The target is a DRBM domain-containing protein from Agaricomycetes.

Target sequence: MSQPSGYKMELNNYLQIRFRSTASLSWVYERVGPDHALQWTAIAYINNIEYGRGTNSQKGAAAEIAAYQTLVALSTSTS

Starting antibody Fv, numbered sequentially along each chain: VH: EVQLVESGGGLVKPGGSLKLSCAASGFTFSSYWMSWVRQTPEKRLEWVAMIKQDGSEKYYPDSVKGRFTISRDNAKNTLYLQMSSLRSEDTAMYYCARNKEGLGFDYWGQGTLVTVSS VL: DIQMTQSPASQSASLGESVTITCLASQTVFMFLAWYQQKPGKSPQLLIYAKDLLEDGVPSRFSGSGSGTKFSFKISSLQAEDFVSYYCQQNLQNRATFGGGTKLEIK

Co-folded model of the target and the binder:
Amino acid sequence: MSQPSGYKMELNNYLQIRFRSTASLSWVYERVGPDHALQWTAIAYINNIEYGRGTNSQKGAAAEIAAYQTLVALSTSTS
Amino acid sequence: EVQLVESGGGLVKPGGSLKLSCAASGFTFSSYWMSWVRQTPEKRLEWVAMIKQDGSEKYYPDSVKGRFTISRDNAKNTLYLQMSSLRSEDTAMYYCARNKEGLGFDYWGQGTLVTVSS
Amino acid sequence: DIQMTQSPASQSASLGESVTITCLASQTVFMFLAWYQQKPGKSPQLLIYAKDLLEDGVPSRFSGSGSGTKFSFKISSLQAEDFVSYYCQQNLQNRATFGGGTKLEIK
């Protein structure tokens, strides 16, 4: 079953509608740990301010955790 | 001007089938996700189907999954809902709705009434 | 699926007053909450999306607020045409659910 959604997708859609652009969003990915237990840390920035980060053995899942935290932060800052 | 016009509603018996149509105009139909939303006699609103712009992804709540099929013909600017195994609880006004990029439904038709009764 | 609990089911108010309608989500929907108005015999009309953004053409006396699981919809300075029904709706992950509605009645 094809998945069109995820928190990263929701984040991109929101920024596109709210600001007519996703240019304020940037991502940094870091590898951490030994080769046999490799972890990825994804960090999301809005206008060069960190809004979320996530760590997972899968790069995409790390980004989803970071996107979740970013959505939490944006939802509380717009209220 | 965005217009959505539903048709195909009517009276059917339980277990029967019905196909609804929605004619779209005033916007680039193939660029939008589309949905069907129904309103029961008790005035509850229920989403019942959603389809991606190119028709490749379809979503349903459990209440209608396996019984309803959403489809679209982008060449004809038309959205469809094939309903089968209809039950009395499917009685509702059925609206065609345009998705606002995951943020809600920004245009709705006037609806077509489906009545399921023995 | 995410349950939306809307309250009150009905509310009486006078012209010029303000009213607030509340929706509670069974889990976080972040900012992905919309508000609709429905006049008798008509289809719903989108008023507010992304919790607090007004759809084009919607009067500024309508507003939304909240985040996460608790959202509010306020009408300031009620006009005669505002005494109709209102619904909230979440659309997280392409699985929309609606609140039960609020009928706003004059006096």

All structures and binding effects described here are computed, and none has been measured.

What happens with heavy-chain L103R in CDR-H3 and light-chain L53H in CDR-L2?

Result: The mutant is predicted to bind far worse, and the model cannot place it reliably. The two leucines rest against the target's helical Ile17 and Arg18, respectively, where more polar side chains may fit poorly. The starting design remains the parent.

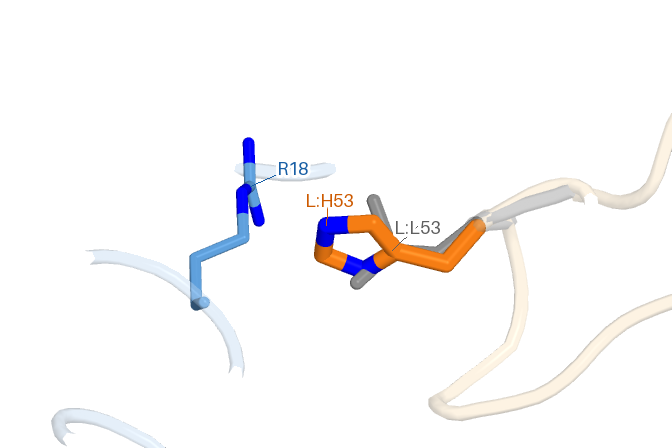
Light-chain L53H near target Arg18, with the mutant overlaid on the parent's pose (old side chain gray, new orange, target blue). Here and below, any dashes link polar atoms that lie close in one sampled model; the text counts only contacts that most of the models share.

How do light-chain N91Q and Q93L, both in CDR-L3, affect the interface?

Result: The modelled interface improves, and this mutant becomes the parent. Position 91 still only grazes target Glu10. Leu93 keeps the backbone hydrogen bond to Glu10 and adds packing on target Gly6 and Tyr7. That nonpolar contact is a plausible cause, though neither change is tested alone.

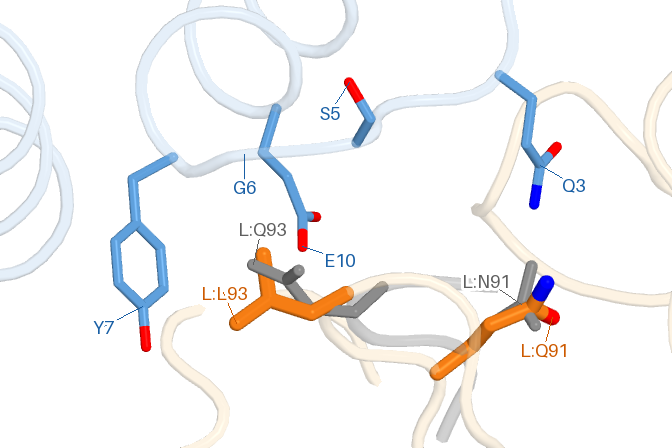
Light-chain Q93L and N91Q with target Gly6, Tyr7 and Glu10.

What about heavy-chain M50T in CDR-H2 with light-chain D52Y in CDR-L2?

Result: The pair is predicted to impair binding and is dropped. Neither Met50 nor Thr50 touches the target consistently. Asp52 forms a salt bridge with target Arg18 and a hydrogen bond to Ser79, whereas uncharged Tyr52 lies against target Tyr7 in a different pose.

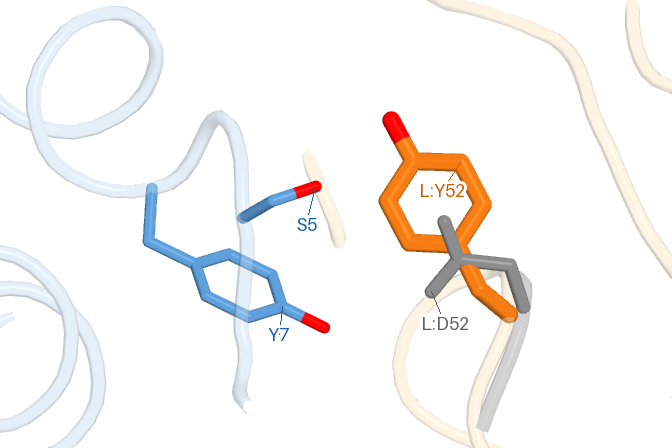
Light-chain D52Y near target Ser5 and Tyr7, with the parent overlaid on the new pose.

How does the parent respond to heavy-chain W33E (CDR-H1) and E101S (CDR-H3) plus light-chain T28L (CDR-L1) and D52Q?

Result: The modelled interface deteriorates, so the parent stays. The antibody docks differently, with Gln52 trading the Arg18 salt bridge for a hydrogen bond to the backbone of target Ser5. Position 28 moves from brushing target Tyr68 to packing on Ile17, while Glu33 and Ser101 make only glancing contacts.

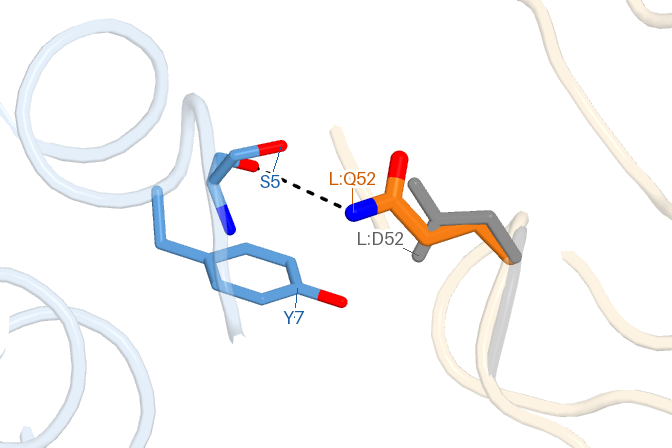
Light-chain D52Q near target Ser5 and Tyr7, with the parent overlaid on the new pose.

What follows from light-chain Y49N in the framework, L53R, and L93I and N94D in CDR-L3?

Result: By the model, this mutant is much less likely to bind, and it is discarded without a dependable pose. Asn49 removes a ring that covers target Ile17, and Arg53 could repel target Arg18. Ile93 also reshapes a side chain that packs on the target, so the blame cannot be assigned.

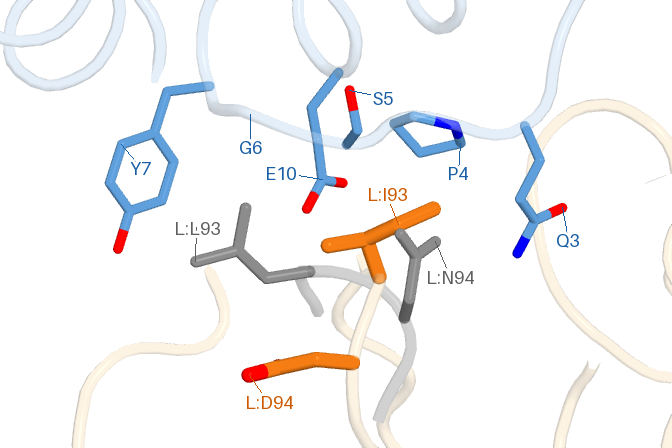
Light-chain L93I and N94D near target Gly6, Tyr7 and Glu10, with the mutant overlaid on the parent's pose.

What does heavy-chain E101S do by itself?

Result: Predicted binding is about the same, and the change is not kept. Glu101 skims target Asn13 and Ile17, while Ser101 packs on Ile17. The negative charge here appears dispensable.

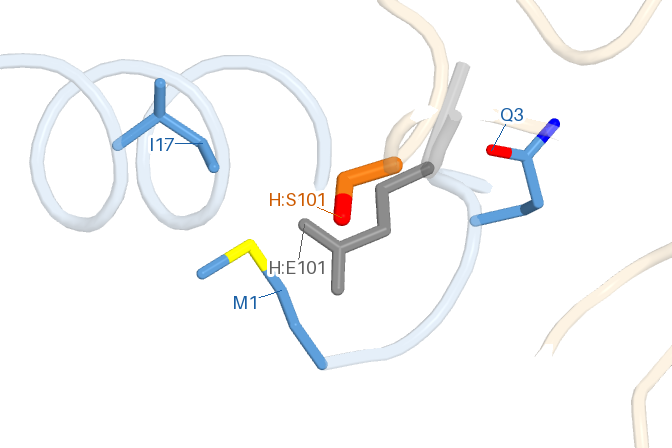
Heavy-chain E101S with target Met1, Gln3 and Ile17.

How do light-chain M31R in CDR-L1 and D52E fare together?

Result: They are predicted to impair binding severely, leaving no trustworthy pose, and the parent stands. Met31 lies against target Tyr14, Leu71, Leu74 and Ser75, a largely nonpolar patch that probably disfavors arginine. Glu52 retains the charge, but its extra length may also matter.

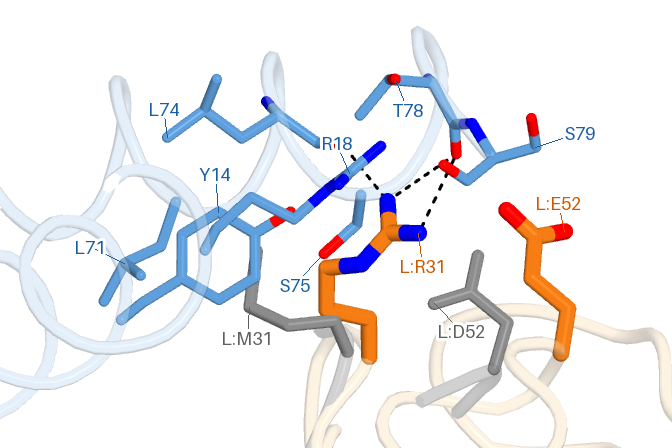
Light-chain M31R and D52E with target Tyr14, Arg18, Leu71 and Leu74.

What is the effect of light-chain L53P with L93R?

Result: The mutant is predicted to bind worse and is set aside. Pro53 still packs on target Arg18. Arg93 keeps the contact with target Tyr7 and the backbone hydrogen bond to Glu10 but loses Gly6. Either that loss or proline's constraint on the loop could be responsible.

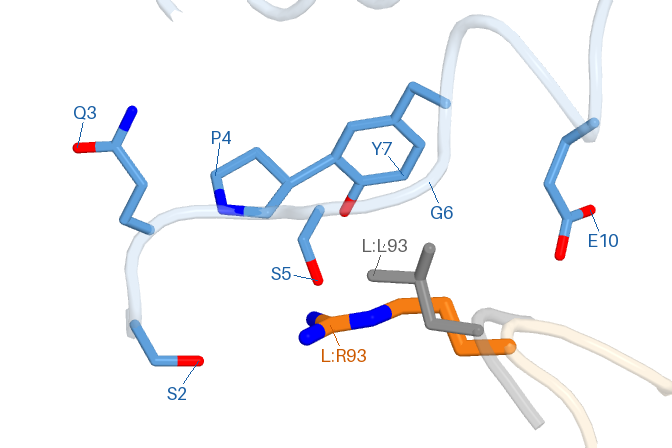
Light-chain L93R with target Gly6, Tyr7 and Glu10.

Where do light-chain F30I (CDR-L1), D52Q, L53F and L92A (CDR-L3) lead?

Result: The modelled interface deteriorates sharply, no pose is reliable, and nothing is carried forward. Phe30 spans target Tyr7, Tyr68, Leu71 and Val72, which isoleucine may cover less well. The mutant also gives up the salt-bridging Asp52, enlarges Leu53 beside target Arg18, and trims the lightly touching Leu92.

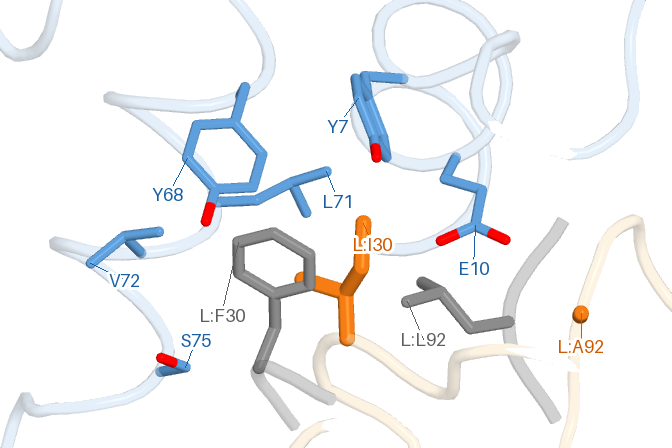
Light-chain F30I and L92A with target Tyr7, Glu10, Tyr68, Leu71 and Val72.

What comes of heavy-chain L103V with light-chain F30M, K51S (CDR-L2) and Q91K?

Result: The model finds little difference, and the parent is retained. Met30 still covers target Tyr7, Tyr68 and Leu71, though not Val72. Val103 only brushes target Ile17, Ser51 loses faint contacts, and Lys91 still grazes target Glu10. Light-chain Met31 and Ala50 also lose packing on target Leu71 and Tyr14, respectively. The contacts do not explain why these losses are tolerated.

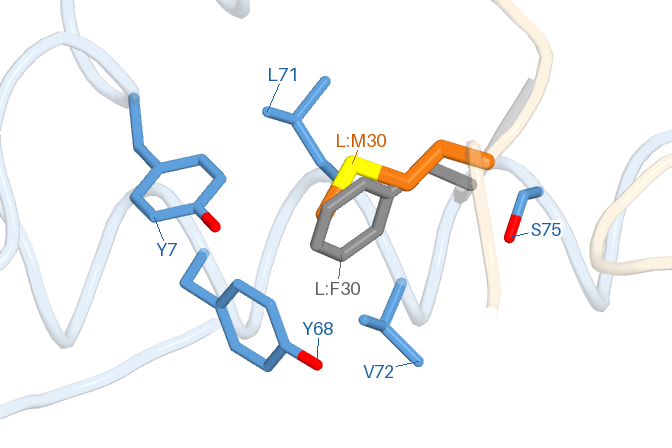
Light-chain F30M with target Tyr7, Tyr68, Leu71 and Val72.

How do heavy-chain G102N and L103Q in CDR-H3 combine with light-chain D52H and N94V?

Result: Predicted binding is far worse, with no credible pose, so the parent stays. Gly102 and Asn94 have no stable target contacts to lose. The likelier costs are putting polar glutamine where Leu103 meets target Ile17 and removing the acid that pairs with target Arg18.

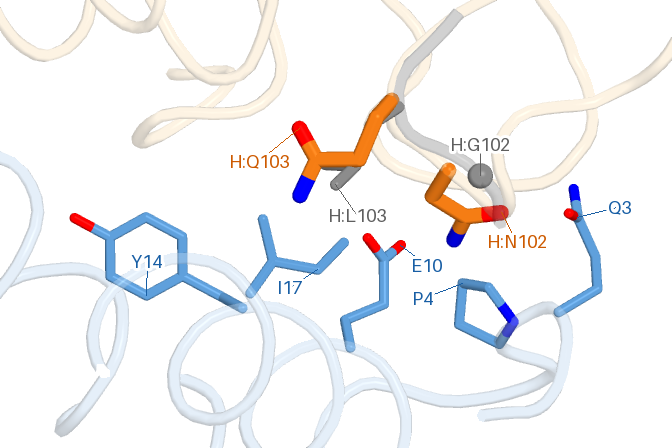
Heavy-chain G102N and L103Q near target Glu10, Tyr14 and Ile17, with the mutant overlaid on the parent's pose.

What does light-chain N94Q do alone?

Result: The modelled interface is about as good as before, and the change is not adopted. Longer than asparagine, Gln94 reaches target Gln3 in the N-terminal loop, but that contact seems to add little.

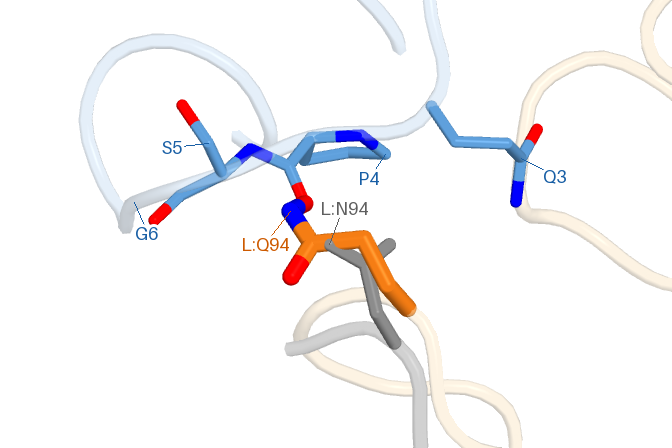
Light-chain N94Q with target Gln3, Pro4, Ser5 and Gly6.

And light-chain D52Y on its own?

Result: This mutant is far less likely to bind, by the model, and is dropped. In a different pose, Tyr52 hydrogen-bonds to target Ser5 and packs on Tyr7, abandoning Arg18 and Ser79. Since this is the only change, it suggests that Asp52 helps fix the antibody's orientation. Why the loss is milder alongside heavy-chain M50T is unclear.

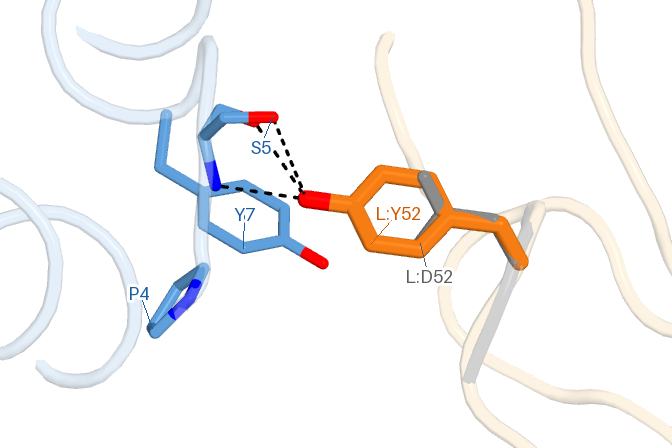
Light-chain D52Y near target Pro4, Ser5 and Tyr7, with the parent overlaid on the new pose.

What happens with heavy-chain G102D and L103F plus light-chain M31F and N94G?

Result: Together they are predicted to improve binding, making this the new parent. Phe31 keeps methionine's four partners, and Phe103 packs on target Asn13 as well as Ile17. Asp102 gains a hydrogen bond to Asn13, although it sits near the like-charged target Glu10. Gly94 lightly touches target Pro4 and Glu10.

The pose shifts, bringing heavy-chain Trp33, Met50 and Tyr59 onto target Pro4, while light-chain Phe32 leaves target Leu71 and Ala50 leaves target Tyr14. Broader packing may explain the gain, but no single change can be credited.

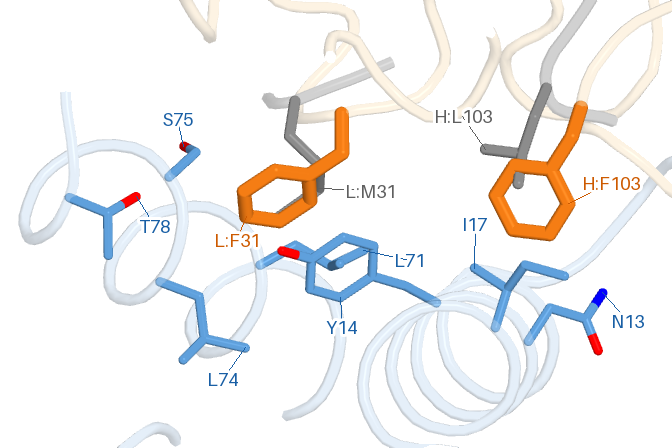
Light-chain M31F and heavy-chain L103F with target Asn13, Tyr14, Ile17, Leu71 and Leu74.

What does heavy-chain W33T do in CDR-H1?

Result: The mutant is predicted to bind better and becomes the parent. Thr33 loses tryptophan's contact with target Pro4, but heavy-chain Lys52 in CDR-H2 now packs on Pro4 and hydrogen-bonds to its backbone. Light-chain Phe30 also gains target Ser75. Removing the bulky ring may let neighboring residues settle closer.

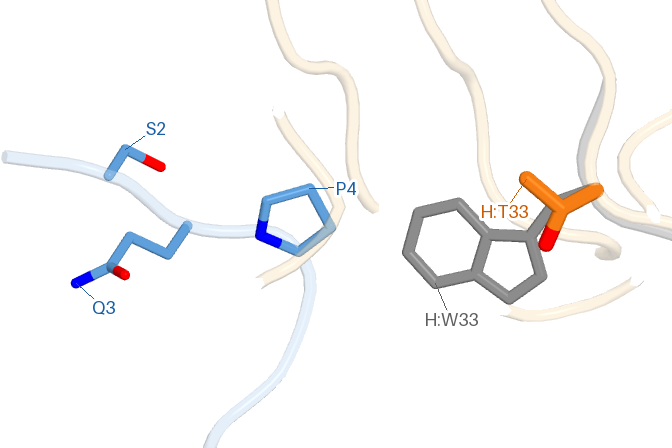
Heavy-chain W33T with target Ser2, Gln3 and Pro4.

This mutant is the best overall, with a confidently modelled interface and far better predicted binding than the start. It carries heavy-chain W33T, G102D and L103F and light-chain M31F, N91Q, Q93L and N94G.

Final design: VH: EVQLVESGGGLVKPGGSLKLSCAASGFTFSSYTMSWVRQTPEKRLEWVAMIKQDGSEKYYPDSVKGRFTISRDNAKNTLYLQMSSLRSEDTAMYYCARNKEDFGFDYWGQGTLVTVSS VL: DIQMTQSPASQSASLGESVTITCLASQTVFFFLAWYQQKPGKSPQLLIYAKDLLEDGVPSRFSGSGSGTKFSFKISSLQAEDFVSYYCQQQLLGRATFGGGTKLEIK

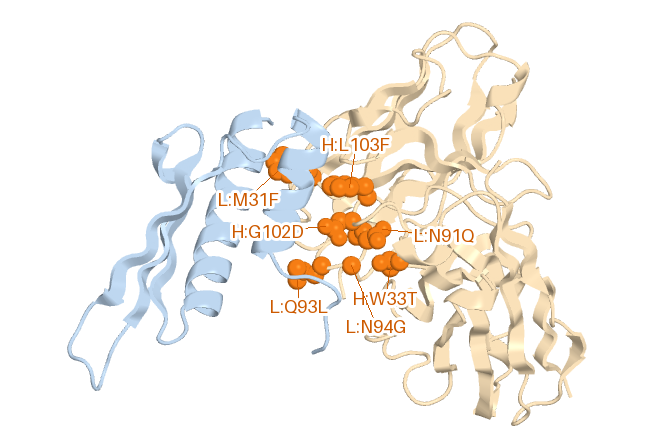
The final complex, with the target pale blue, the antibody pale orange and side chains that differ from the start as orange spheres.

The predictions favor large nonpolar side chains over the target's helices. Light-chain Phe30 and Phe31 cover the surface formed by target Tyr7, Tyr14, Tyr68, Leu71, Val72 and Leu74, with light-chain Phe32 on target Glu10 and Tyr14. Heavy-chain Phe103 and light-chain Tyr49 and Leu53 surround target Ile17, and light-chain Leu93 fits against target Gly6 and Tyr7.

The best-supported polar feature is light-chain Asp52 opposite target Arg18, since every mutant that replaces it is predicted to bind worse. At the target's N-terminal loop, the model favors heavy-chain Met50, Lys52 and Tyr59 around Pro4, with threonine rather than tryptophan at heavy-chain position 33.

The predictions argue against replacing light-chain Asp52 and, less firmly because those changes come in groups, against replacing light-chain Leu53 or putting polar or charged side chains at light-chain position 31 and heavy-chain position 103.